Q: How can an antibody grip a surface crowded with carboxylates, with hydrophobic side chains and backbone groups scattered among them? The target is a metal-binding protein from Natrialbaceae.

Target: MGLALAGCLGDNTDEWATDETLAVASATQYQGPNCDCCDVYADYLADHLEGDLETVTTDDLAAVKAEYGIAEPLQSCHTIDLNGTIVEGHMPVAVVASALEDEVTGVALPGMPAGSPGMGGEKDGEWTVYEFGDGGEPAVYAEI

Starting Fv: VH: EVQLQESGPSLVKPSQTLSLTCSVTGDSNSIRPWSWIRKFPGNKLEYMGYISSIGTTYYHPSLKSRISITRDTSKNQYYLQLNSVTTEDTATYYCARYPLRYWGQGTSVTVSS VL: DIVLTQSPATLSVTPGDSVSLSCRASQSVSSYIHWYQQKSHESPRLLIKYASKLASGIPSRFSGSGSGTDFTLSINSVETEDFGMYFCQQRRGDTVTFGGGTKLEIK

Structure prediction before any mutation:
């Protein structure tokens, strides 16, 4: 019971970890100041990259999201640029790997769902991952 | 590398149930839907349906009353069941992964007396 | 249901010709159109994704264009290995549908 409670109170990064690492030429996470869950997600993602993850703190994260064309309903607390593939939110790395293989422009997991990597709590129900970019409206990419 | 292989009977009698298996290797971390597609004589493709990584299914409306797609994640296998087949179900059946880049070899099924 | 209408049904050409194949959607699919090639006794092969992005390993003589409802696959200087069936496929929303196909054959 103590270990299960510690896991539920933790950040869920172990639950979403994989054995594989991602090879990308560059990786940058944009976040606002004083975002603890963003820092935890950055560590989780960095553990699954062959290279380094750059973290950029900005007072104007909304401008970054606008520049990447991320519609408000899709938005989360951080935005990641993986050499041109954009990842919005607390995305499990298995989904990131899939998006990179498919060469999508962007994928989003809106908000900060409980149980997602970098967030506490337990997953309650399914999550919808959206793809976006290339001038089209967002579409469902995956349900997890 | 992802590899998909369909298996099952090549001949099924009318009114019986067609059962096919898709065995997947080289991709244990996919979170995308797994699909069944068929190609009729005359080169027409029909998307039959999918099963998502969490077990949610979608079926083509014309097949909804007689199709079932299921999975066994411990074996990394996906199954198609099509009930009450007729000669119009004669086709080559494929399994595939989104964005339908990875397809199996296809398995030819003839429905005949 | 989103219906994809491909034209022409058959296109007879000589190697070296440049061709365009049409796919028209019954309602907007934005840019969620993929193009596949299928040769006899082979599985479909992804050529173009998201209307205009060339899939990995596909020769640059293939290109795609369009958005909304009208889409085109172009082959610049057809080669003998290009003959076969070509299908468009859409994935807007919950449904996936294929066009009826265009057969590219030698004249």

A: Burying a carboxylate strips away water, so it generally needs a hydrogen-bond donor or positive charge in return. All structures and outcomes here are computed rather than measured. Numbering is sequential along each chain; binder residues carry VH or VL, and unmarked residues are the target's. The best design so far is the reference.

Q: What do VH R32H and VL Y32F do?

A: The pair is predicted to be helpful and becomes the reference. VH H32 keeps a hydrogen bond to S98 but gives up salt bridges to E101 and D102. Lacking the hydroxyl, VL F32 loses a bond to the E137 backbone and lies against E131, F132, P138 and A139. That packing may outweigh the losses, though neither replacement is isolated.

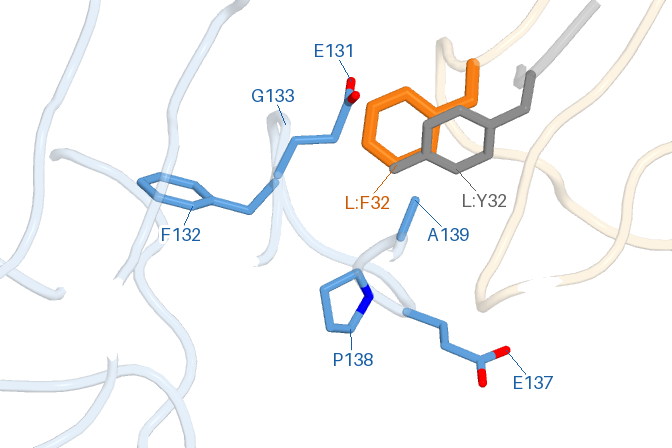
VL Y32F near E131, P138 and A139, with the old side chain gray, the new orange and target residues blue. In every panel, a dashed line is a polar contact in that particular model; the text counts only contacts that most of the models share.

Q: And adding VL V29L, VL S31D and VL R92S?

A: This is computed to be strongly favorable, and all three carry forward. Previously without steady contacts, VL position 29 now grazes G135 and G136, and VL position 31 bonds to the D134 backbone despite the like charge. VL S92 hydrogen-bonds to E137, whose backbone the arginine bound. Elsewhere, VH R97 gains a salt bridge to D102. A better fit along the D134 loop may contribute.

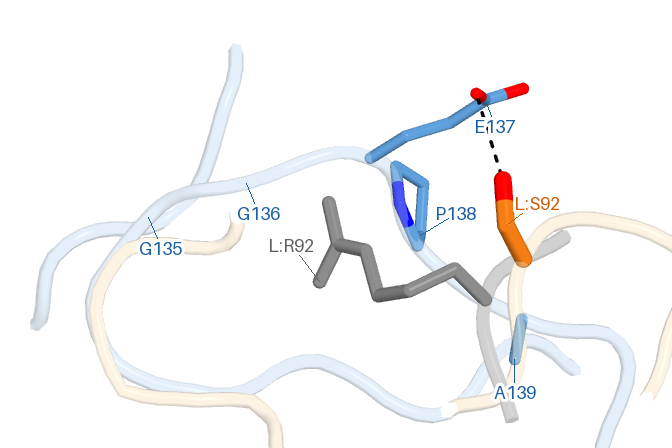
VL R92S beside G136, E137 and P138.

Q: What about VH R97Y, VL K53R and VL G93I?

A: They are predicted to be very harmful, so the reference stays. VH Y97 forfeits the salt bridges to E101 and D102. VL I93 reaches Y130 but loses glycine's backbone bonds to P138 and V140. An added bond from VL R53 to the E103 backbone apparently cannot compensate.

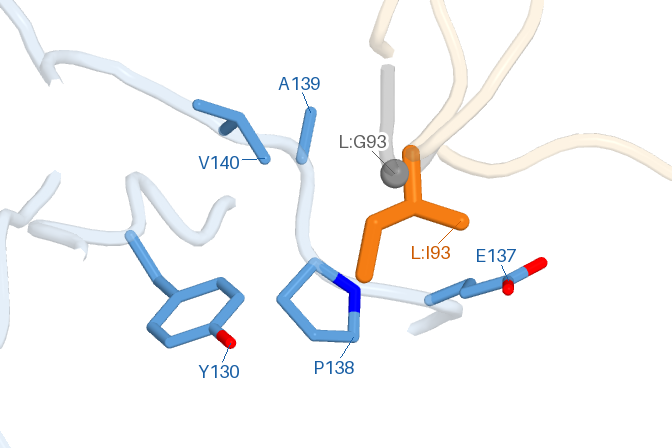
VL G93I with Y130, P138 and V140.

Q: How do VL Y50H and VL S56K fare?

A: The design is computed to be unfavorable. The smaller histidine still bonds to E131, but loses tyrosine's packing against V104, T105 and G133 and its bond to the T105 backbone. VL K56, despite its charge, loses serine's bond to E103 and finds no steady partner.

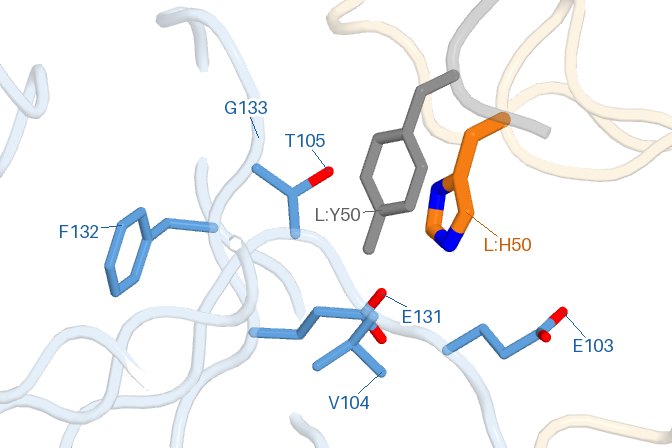
VL Y50H among V104, T105 and E131.

Q: Suppose the replacements are VH R97I and VH R101H?

A: Together they are predicted to be harmful. Isoleucine cannot form the salt bridges to E101 and D102, and histidine only brushes D102 where arginine bonded to the E101 backbone. These acidic helix residues probably suit long, positive side chains.

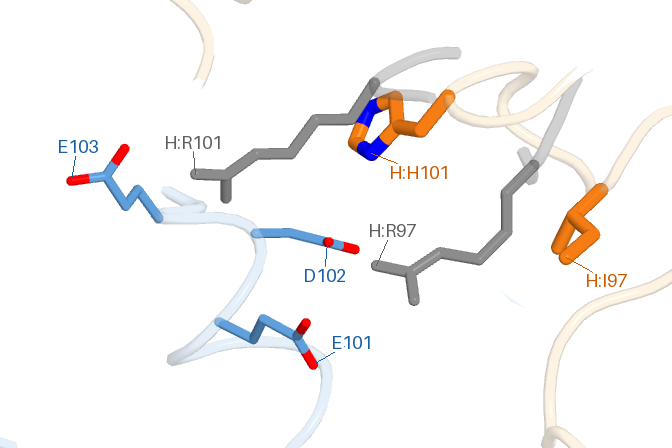
VH R97I and VH R101H near E101 and D102.

Q: What comes of VH I31V, VH I54T and VH T56S?

A: They are predicted to be harmless, with no clear gain, so the reference stands. Valine keeps isoleucine's hydrophobic contact with V95. VH T54 still touches I144 and adds a hydrogen bond to E126, while VH S56 preserves threonine's bond to E126. Both lose contact with E143, so the exchanges may balance.

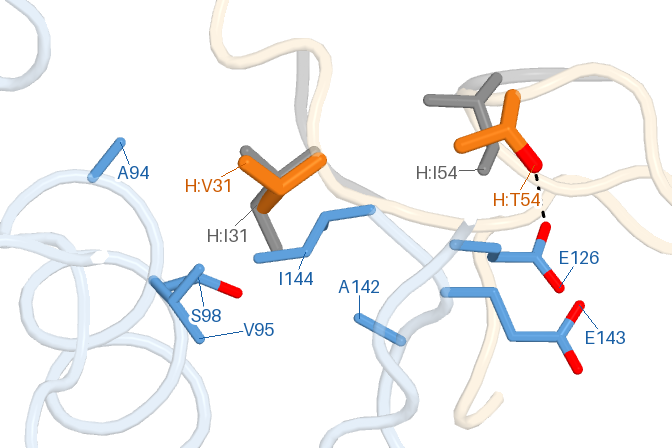
VH I31V and VH I54T with V95, E126 and I144.

Q: And VH P33D with VH S53D?

A: That combination is computed to be unfavorable. VH D33 retains proline's contact with A142 and bonds to the E143 backbone, but VH D53 loses serine's faint contact with E143 and I144. Extra negative charge near E143 is a plausible cost.

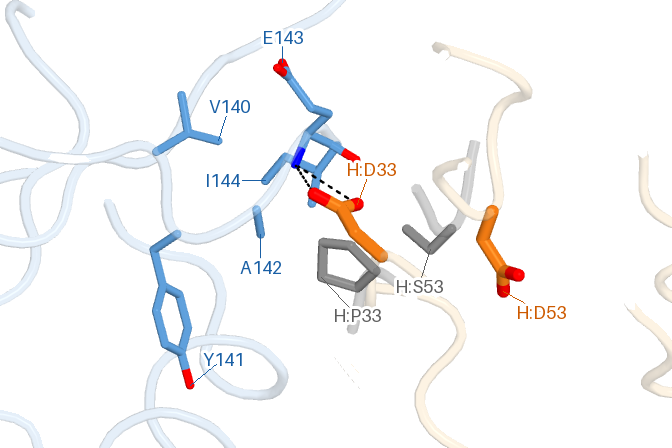
VH P33D and VH S53D near A142, E143 and I144.

Q: What happens with VH R97W and VL D31Q?

A: The effect is predicted to be very harmful. Tryptophan makes no steady contact, and VL Q31 touches D134 without aspartate's bond to its backbone. VH R101 takes over the salt bridges to E101 and D102, so the contacts only partly explain a setback this large.

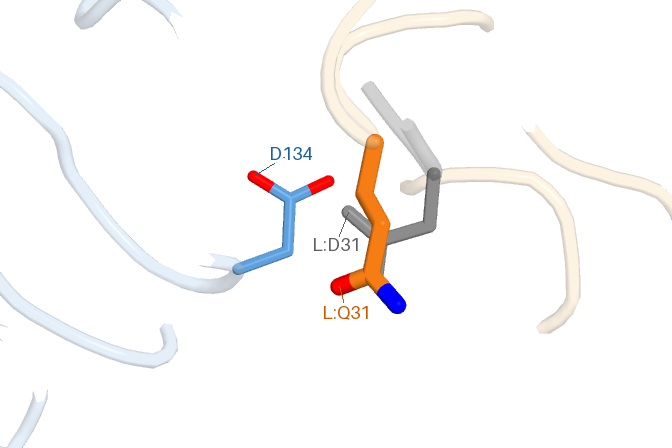
VL D31Q beside D134, with the old binder laid onto the new pose.

Q: How about VH I31K and VL G93K?

A: These are computed to be strongly unfavorable. No reliable placement emerges, so the new contacts are unknown. Lysine might disrupt isoleucine's packing against V95 and S98, glycine's backbone pairing with P138 and V140, or both.

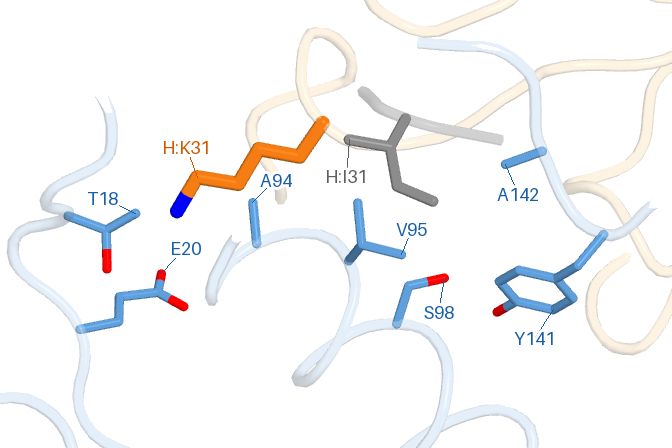
VH I31K with A94, V95 and S98.

Q: What follows from VH I54E and VH T56Y?

A: This design is predicted to be harmful. VH Y56 bonds to the E126 backbone instead of its side chain. VH E54 keeps contact with I144 but loses E126 and E143, perhaps through charge repulsion. Farther away, VH R101 and VH Y102 lose hydrogen bonds to E101.

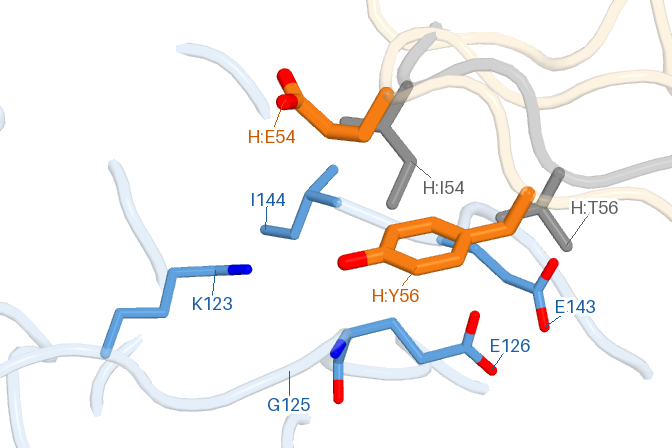
VH I54E and VH T56Y near E126, E143 and I144.

Q: And VH N29D with VL S30R?

A: The pair is computed to be unfavorable. Unlike asparagine, aspartate cannot donate a hydrogen bond, which may be why the link to the A94 backbone disappears. VL R30 rests against G135 and G136, losing serine's bond to the D134 backbone without gaining a salt bridge.

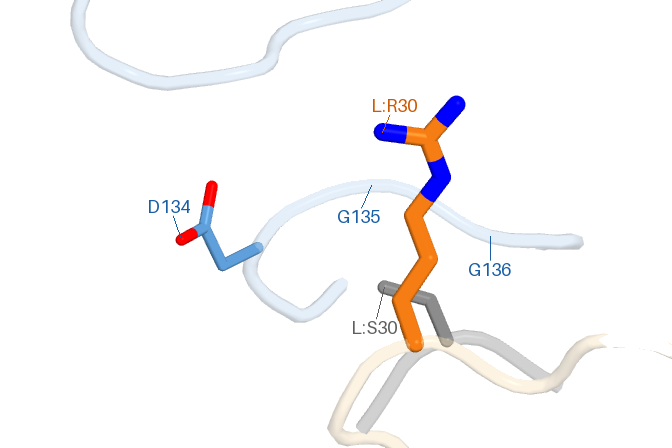
VL S30R alongside D134, G135 and G136.

Q: Where do VL Y50I, VL S56H and VL G93N lead?

A: Collectively they are predicted to be very harmful. Each makes only glancing contact: VL I50 loses the hydrogen bonds to T105 and E131, VL H56 the one to E103, and VL N93 the backbone pairing with P138 and V140. Their shares cannot be separated.

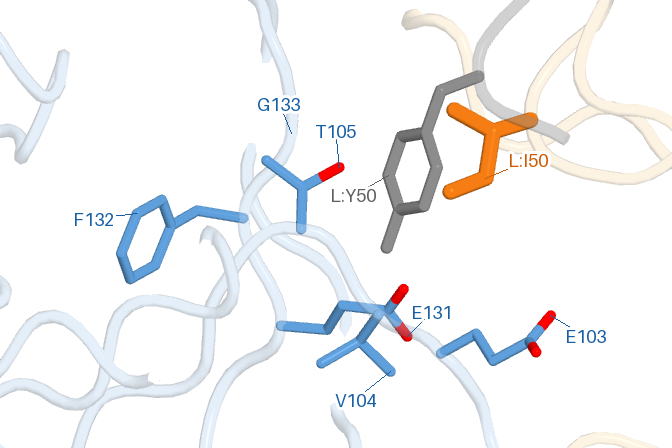
VL Y50I with V104, T105 and E131.

Q: What if VH I31E accompanies VL D31Q?

A: The result is computed to be strongly unfavorable, with a pose too uncertain to read. Glutamate may be a poor substitute for isoleucine against hydrophobic V95, but glutamine could also disturb the bond to the D134 backbone.

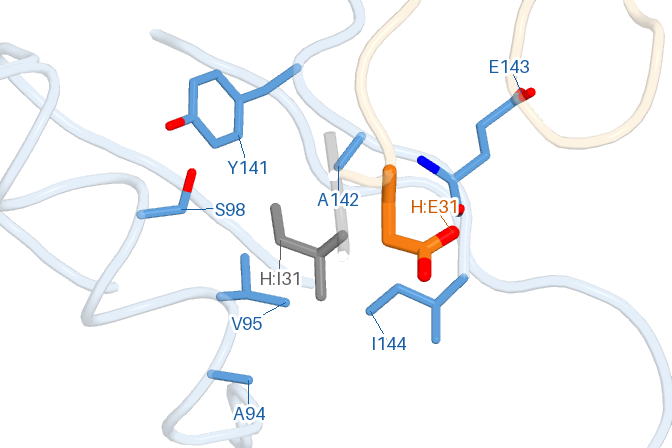
VH I31E with V95, S98 and I144.

Q: And VH I54T and VH T56S with VL D31N?

A: This set is predicted to be harmful. Both VH replacements bond to E126, as they did in the neutral design with VH I31V, which casts suspicion on VL N31 without isolating it. Asparagine removes the like charge but bonds to the D134 side chain instead of its backbone, and VL Y50 loses contact with T105.

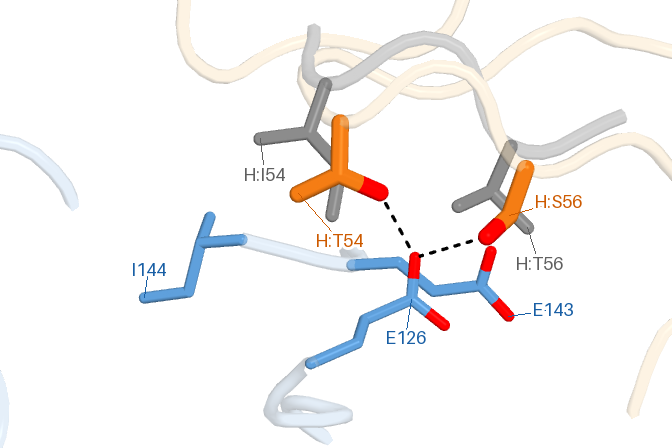
VH I54T and VH T56S beside E126, E143 and I144.

Q: Which design is best overall?

A: The one carrying VH R32H, VL V29L, VL S31D, VL Y32F and VL R92S. It is computed to be far more favorable than the start, with a confidently predicted interface.

Its sequence: VH: EVQLQESGPSLVKPSQTLSLTCSVTGDSNSIHPWSWIRKFPGNKLEYMGYISSIGTTYYHPSLKSRISITRDTSKNQYYLQLNSVTTEDTATYYCARYPLRYWGQGTSVTVSS VL: DIVLTQSPATLSVTPGDSVSLSCRASQSLSDFIHWYQQKSHESPRLLIKYASKLASGIPSRFSGSGSGTDFTLSINSVETEDFGMYFCQQRSGDTVTFGGGTKLEIK

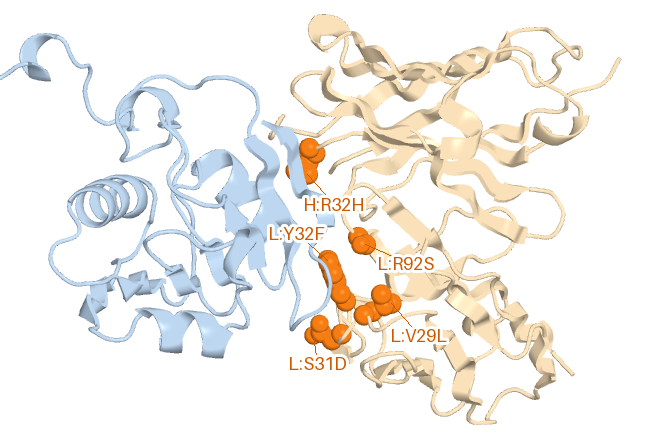
The whole complex, with the target pale blue, the binder pale orange and side chains that differ from the start as orange spheres.

Q: What does this target want from a binder?

A: The predictions favor arginines at VH 97 and VH 101 facing the E101 and D102 patch, with VL R91 and VL K49 pairing with E131 and E103. They favor a branched hydrophobic residue at VH 31 against V95, and aromatic packing from VL F32, VL Y50 and VH Y98. The target's backbone also offers hydrogen bonds, met by VL G93, VL S30, VL D31 and VH N29.

Because replacements come in groups, single-position lessons remain inferences. Still, the predictions discourage charge at VH 31, added acids near E143, smaller residues at VL 50 and side chains at VL 93. Even on this acidic surface, positive charge appears useful only where it reaches a partner without displacing a good contact.